# Antibody substitutions against an ArnR1-like winged helix protein

The starting design is an antibody Fv that rests its heavy chain against a mostly helical face of the target, an archaeal ArnR1-like winged helix-turn-helix domain-containing protein.

Target: MKRRPNVLIMMELLELVIREPRGPTRLAQAANLNYQRCDEFIRMLSERGLIARDVREGHETYAATPKGVSLFMRWAEIFEELHLS

Starting design: VH: QVQLVQSGGEVKKPGASVKVSCKASGYAFTLFRFSWVRQAPGQGLEWMGWISAEDGKTNYEQKFQGRVTMTTDTSTGTAYMELRSLTSDDTAVYYCAREFNVRVPGFSPLDFLVWGQGTTVTVSS VL: DIQLTQSPDSLAVSLGERATINCKSSQSLFDSDDQKNLLAWYQQKPGQPPKLLIYWASTRESGVPDRFSGSGSGTDFTLTISSLQAEDVAVYYCQQYLDDPWTFGGGTKVDIK

Every structure and binding outcome here is computed, and none is measured. Residues are numbered sequentially along each chain, not by an antibody scheme.

In CDR-H1, heavy Tyr27 lies against target Trp75, Ala76 and Phe79, and heavy Thr30 hydrogen-bonds to target Arg19. Heavy Leu31 meets target Ile18, Arg19 and Phe72, and heavy Phe32 meets target Met73. In CDR-H3, heavy Phe100, Val102, Val104, Phe107 and Phe112 cover a largely nonpolar patch made of target Ile18, Thr65, Pro66, Val69 and Met73.

Each step is made from, and compared with, the best design so far, called the reference.

## Step 1: heavy valine 102 to phenylalanine

What is the predicted binding outcome of this CDR-H3 substitution?

Result: An improvement. Heavy Val102 touches target Ile18, whereas phenylalanine lies against target Arg19. Heavy Phe100 picks up target Ile18, and heavy Phe112 adds target Val69. An aromatic ring suits arginine's long, flat-ended side chain, and this pairing, along with the neighbors' new contacts, may explain the gain. The substitution is carried forward.

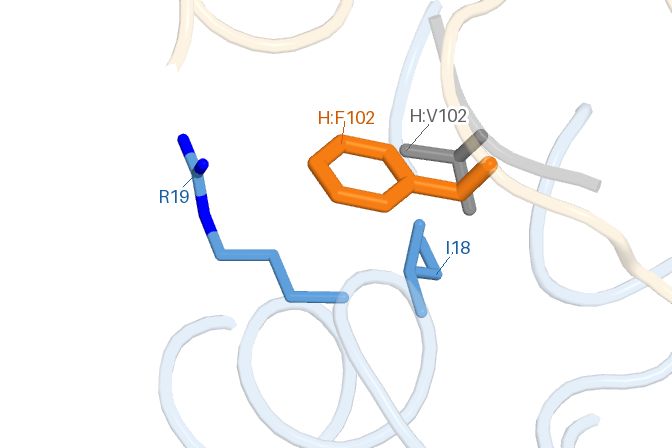
Heavy valine 102 to phenylalanine, with the old side chain gray, the new one orange, and target Ile18 and Arg19 blue. Dashes in these pictures mark polar contacts in a single prediction; some don't hold up in repeat predictions, and the text doesn't count them.

## Step 2: heavy phenylalanine 107 to proline

Is proline at this CDR-H3 position expected to improve, impair or maintain binding?

Result: It likely impairs binding severely. Heavy Phe107 covers target Pro66 and Val69, but the proline variant cannot be placed on the target with confidence, so its contacts are unknown. Proline offers less nonpolar surface and restricts the backbone, either of which could unsettle the loop. The reference stands.

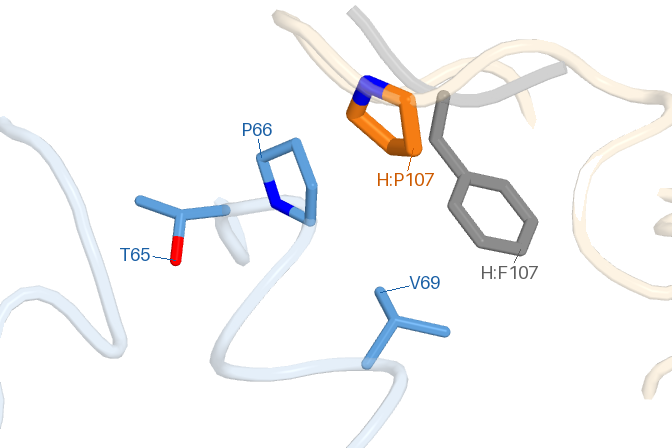
Heavy phenylalanine 107 to proline, with target Thr65, Pro66 and Val69.

## Step 3: heavy glycine 26 to histidine and phenylalanine 112 to methionine

Does this variant lose predicted affinity for the target?

Result: No, predicted affinity is roughly preserved. In CDR-H1, heavy position 26 only grazes target Glu80 with either residue. Heavy Met112 keeps the contact with target Met73 but gives up Val69, while framework residue heavy Ser25 comes against target Glu80. Methionine's flexible, nonpolar chain may partly replace the ring. Neither substitution is kept from this step.

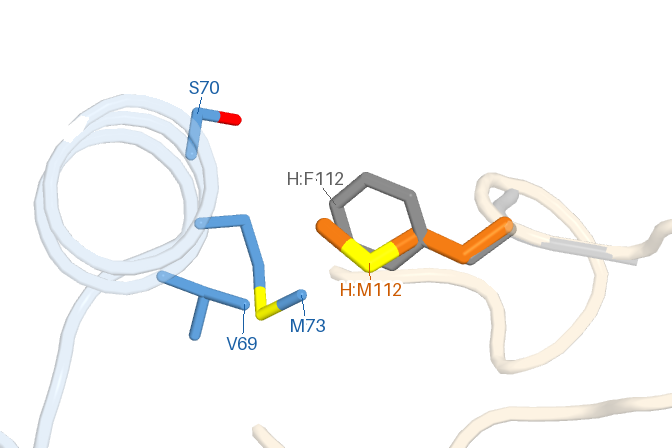
Heavy phenylalanine 112 to methionine, with target Val69, Ser70 and Met73.

## Step 4: heavy glycine 26 to histidine and alanine 28 to threonine

Does this CDR-H1 variant retain, exceed or fall short of the reference's predicted binding?

Result: It exceeds it. Heavy His26 now makes a backbone hydrogen bond to target Glu80, which glycine only brushes. Heavy Thr28 meets target Met73, as alanine does. Histidine makes no such bond in step 3, so threonine may help position the loop, though neither is tested alone. Both are carried forward.

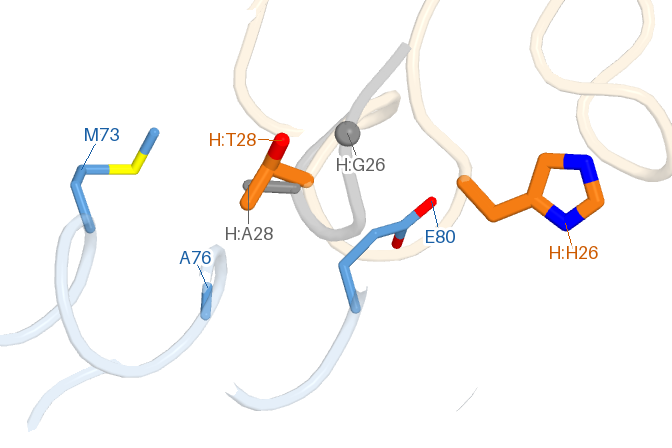
Heavy alanine 28 to threonine and glycine 26 to histidine, with target Met73, Ala76 and Glu80.

## Step 5: heavy tyrosine 27 to arginine and phenylalanine 107 to leucine

What is the computed binding outcome of these substitutions in CDR-H1 and CDR-H3?

Result: An improvement. In the reference, heavy Tyr27 lies against target Phe79, Glu80 and His83, and hydrogen-bonds to the last. Arginine trades target His83 for Ala76 and keeps the rest, including a backbone hydrogen bond to target Glu80. Heavy Leu107 covers target Pro66 and Val69 as phenylalanine does, and heavy Val2 gains contact with target Glu77.

A positive charge may suit this acidic stretch of helix, but the gain cannot be assigned to either substitution. Both are carried forward.

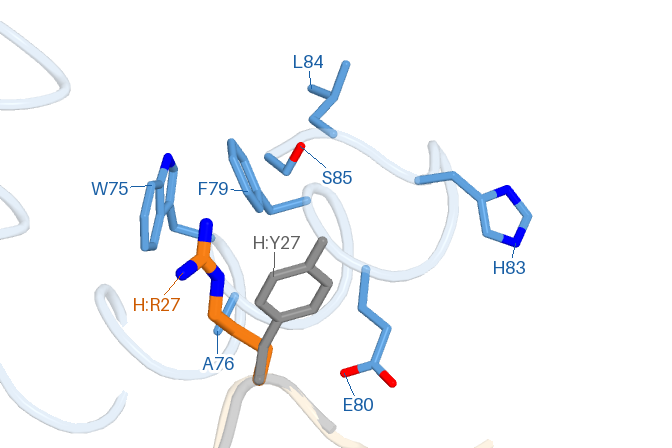
Heavy tyrosine 27 to arginine, with target residues including Ala76, Phe79, Glu80 and His83.

## Step 6: heavy glutamate 99 to serine and light proline 101 to threonine

Is this pair expected to improve, impair or maintain binding?

Result: It likely maintains binding. The positions, in CDR-H3 and CDR-L3 respectively, make no consistent contact with the target before or after, which fits the neutral outcome. The reference stands.

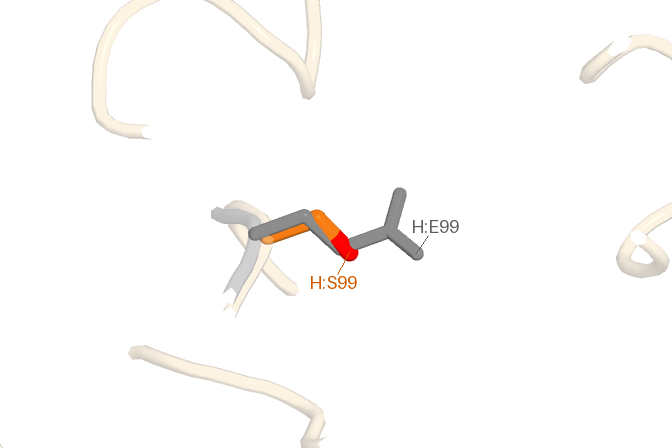
Heavy glutamate 99 to serine, with no target residue close enough to draw.

## Step 7: heavy phenylalanine 112 to valine

Does this CDR-H3 variant lose predicted affinity?

Result: Yes, predicted affinity falls. Heavy Phe112 spans target Val69 and Met73, whereas valine holds no lasting contact. Heavy Arg27 also stops resting against target Glu80. Valine is probably too short to reach a patch that the longer methionine of step 3 still touches. Phenylalanine stays.

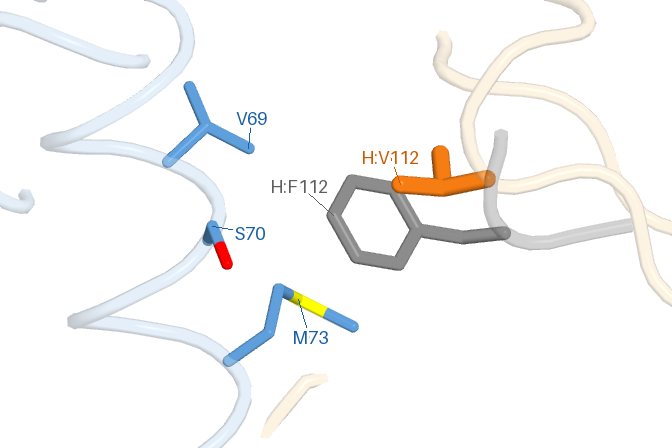
Heavy phenylalanine 112 to valine, with target Val69, Ser70 and Met73.

## Step 8: heavy glutamate 99 to serine and light leucine 38 to arginine

Does this variant retain, exceed or fall short of the reference's modelled binding?

Result: It retains it. Neither heavy position 99 nor light position 38, in CDR-L1, engages the target with either residue. Heavy Arg27 gains target Trp75 and heavy Val104 loses target Pro66, with no evident net effect. The pair is not kept.

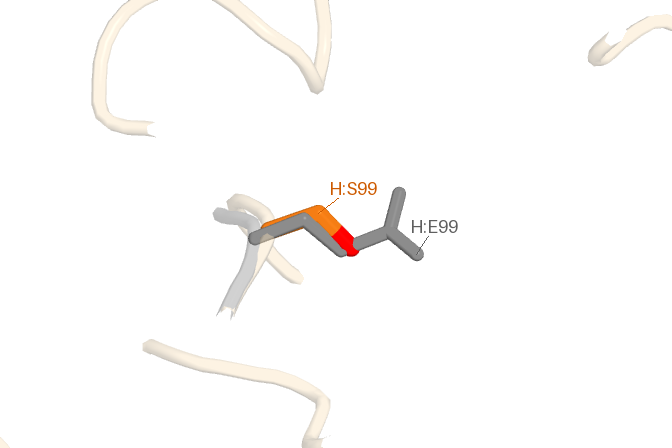
Heavy glutamate 99 to serine, with no target residue near enough to show.

## Step 9: heavy histidine 26 to lysine and leucine 31 to lysine

What is the predicted binding outcome of placing these lysines in CDR-H1?

Result: A large reduction. Heavy Lys26 keeps the backbone hydrogen bond to target Glu80. Heavy Leu31 sits against target Arg19 and Phe72; lysine there keeps target Phe72, adds Met73 and forms a salt bridge with Glu15, but leaves Arg19. Heavy Thr30 also loses its hydrogen bond to target Arg19, and heavy Val104 loses target Pro66.

Disruption around target Arg19 plausibly outweighs the new salt bridge, although neither lysine is tested alone. The reference stands.

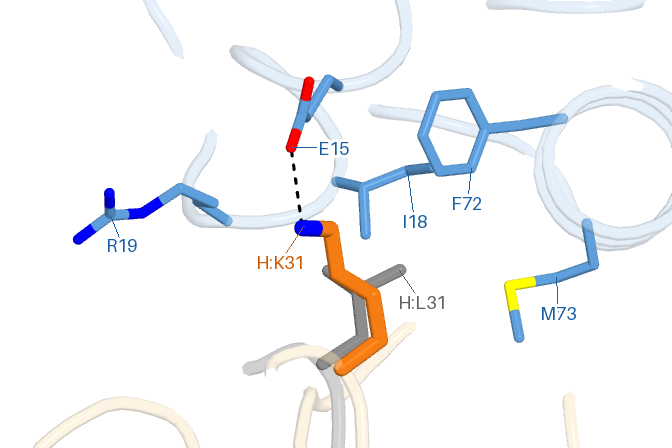
Heavy leucine 31 to lysine, with target Glu15, Ile18, Arg19, Phe72 and Met73.

## Step 10: heavy glutamate 54 to threonine and phenylalanine 102 to leucine

Are these substitutions expected to improve, impair or maintain binding?

Result: They likely maintain it. In CDR-H2, heavy Thr54 gives up glutamate's marginal contact with target Arg19. Heavy Leu102 meets target Ile18 instead of Arg19, while heavy Phe100 loses target Ile18 and heavy Arg27 no longer leans on target Glu80. This suggests that nonpolar bulk at heavy position 102 may matter more than a ring. Neither substitution is kept.

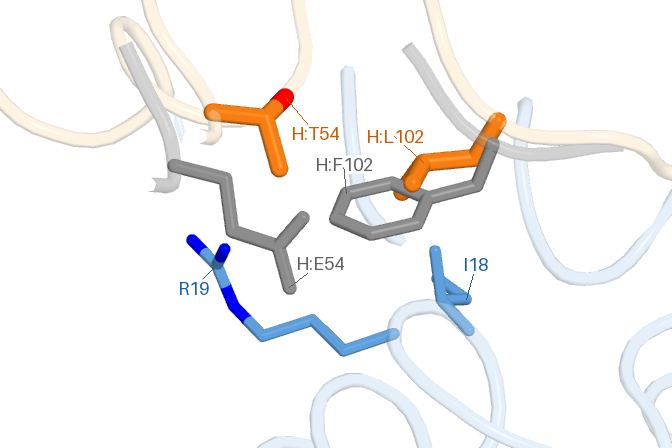
Heavy phenylalanine 102 to leucine and glutamate 54 to threonine, with target Ile18 and Arg19.

## Step 11: heavy arginine 103 to histidine and aspartate 111 to glutamate, with light aspartate 100 to serine and proline 101 to threonine

Does this variant of CDR-H3 and CDR-L3 lose predicted affinity?

Result: No, it gains predicted affinity. None of these positions touches the target consistently, before or after, so the contacts do not explain the gain. An indirect effect on loop shape is possible. All four substitutions are carried forward together.

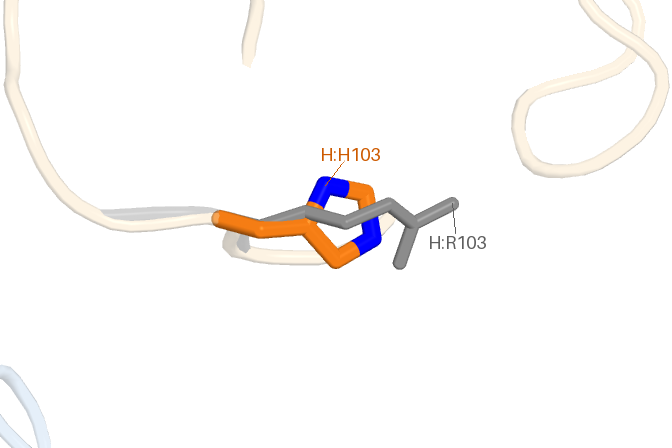
Heavy arginine 103 to histidine, with no target residue close enough to draw.

## Step 12: heavy glutamate 99 to serine

With this substitution alone, does predicted binding match, exceed or fall short of the reference's?

Result: It roughly matches it. Neither side chain engages the target, and, in line with steps 6 and 8, the charge here seems to matter little. Glutamate stays.

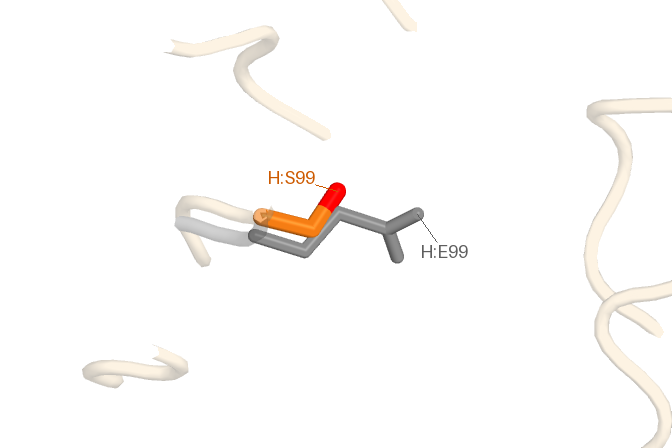
Heavy glutamate 99 to serine, with no target residue in drawing range.

## Step 13: heavy phenylalanine 102 to valine and leucine 107 to tyrosine

What is the computed binding outcome of this CDR-H3 pair?

Result: A large reduction. Heavy Val102 keeps target Arg19 and adds Ile18, and heavy Tyr107 meets target Pro66 and Val69 as leucine does. Heavy Val104 loses target Pro66, which hardly explains so large a drop. Valine reverses the favorable step 1, and tyrosine brings a hydroxyl toward a nonpolar patch, so both could contribute. The reference stands.

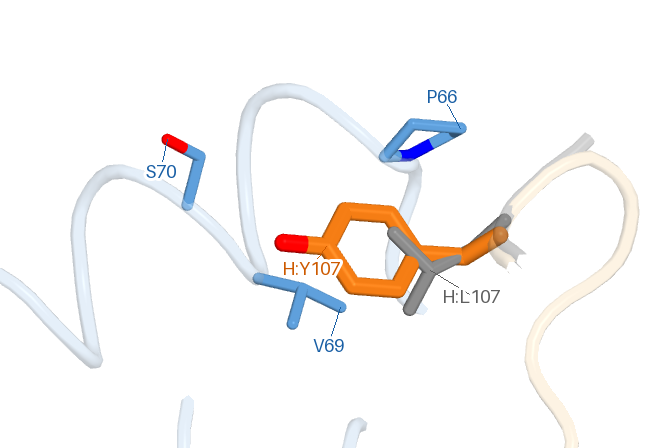
Heavy leucine 107 to tyrosine, with target Pro66, Val69 and Ser70.

## Step 14: light leucine 38 to arginine

Is this CDR-L1 substitution alone expected to improve, impair or maintain binding?

Result: It likely maintains binding. Neither residue makes lasting contact with the target, so the added charge probably finds no partner there. Leucine stays.

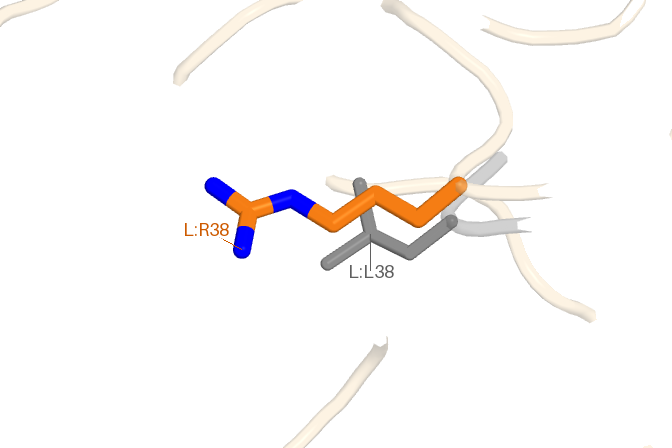
Light leucine 38 to arginine, with no target residue near enough to show.

## Step 15: heavy glycine 106 to leucine and leucine 107 to phenylalanine

Does this CDR-H3 variant lose predicted affinity?

Result: Yes, predicted affinity falls. Heavy position 106 only skims target Pro66 either way, and heavy position 107 still covers target Pro66 and Val69, leaving the loss unexplained by contacts. Earlier references accommodate heavy Phe107, so losing glycine's backbone freedom may matter, but the substitutions are not separated. Neither is kept.

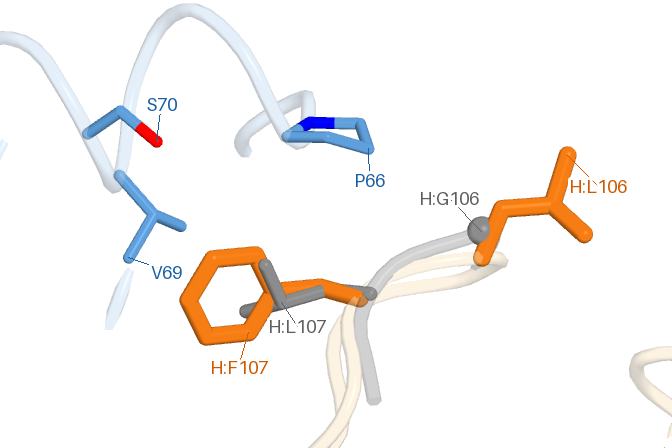
Heavy leucine 107 to phenylalanine and glycine 106 to leucine, with target Pro66, Val69 and Ser70.

## The final design

The overall best is the design from step 11, whose predicted binding is far better than the starting design's. It carries heavy His26, Arg27, Thr28, Phe102, His103, Leu107 and Glu111, with light Ser100 and Thr101. Its interface is confidently modelled and also shows a salt bridge between heavy Arg27 and target Glu15.

Final design: VH: QVQLVQSGGEVKKPGASVKVSCKASHRTFTLFRFSWVRQAPGQGLEWMGWISAEDGKTNYEQKFQGRVTMTTDTSTGTAYMELRSLTSDDTAVYYCAREFNFHVPGLSPLEFLVWGQGTTVTVSS VL: DIQLTQSPDSLAVSLGERATINCKSSQSLFDSDDQKNLLAWYQQKPGQPPKLLIYWASTRESGVPDRFSGSGSGTDFTLTISSLQAEDVAVYYCQQYLDSTWTFGGGTKVDIK

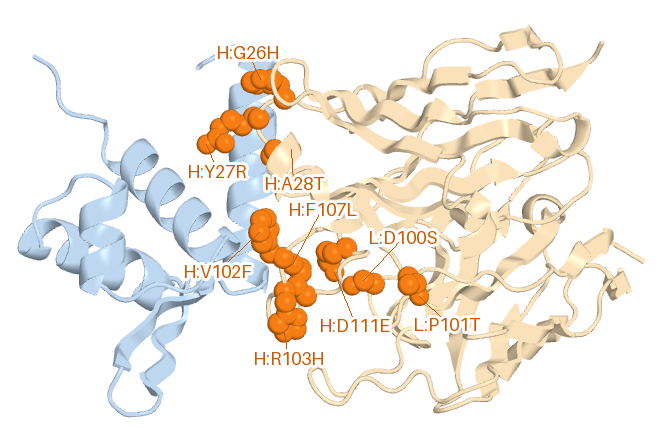
The whole final complex, with the target pale blue, the binder pale orange, and side chains that differ from the start as orange spheres.

## What this target wants

The predictions favor an interface carried by CDR-H1 and CDR-H3. Heavy Phe100, Val104, Leu107 and Phe112 give nonpolar cover to target Ile18, Pro66, Val69 and Met73, and heavy position 112 appears to need the reach of phenylalanine or methionine. Near target Ile18 and Arg19, the favored arrangement has a bulky nonpolar residue at heavy position 102, alongside heavy Leu31 and hydrogen-bonding Thr30. Heavy His26 and Arg27 make backbone hydrogen bonds to target Glu80, and heavy Thr28 meets target Met73, though each of these three is supported only as part of a pair.

The predictions disfavor proline at heavy position 107 and valine at heavy positions 102 and 112. They also disfavor three heavy-chain combinations: Lys26 with Lys31, Val102 with Tyr107, and Leu106 with Phe107. Positions without target contact are mostly neutral, though one group of substitutions there improves predicted binding.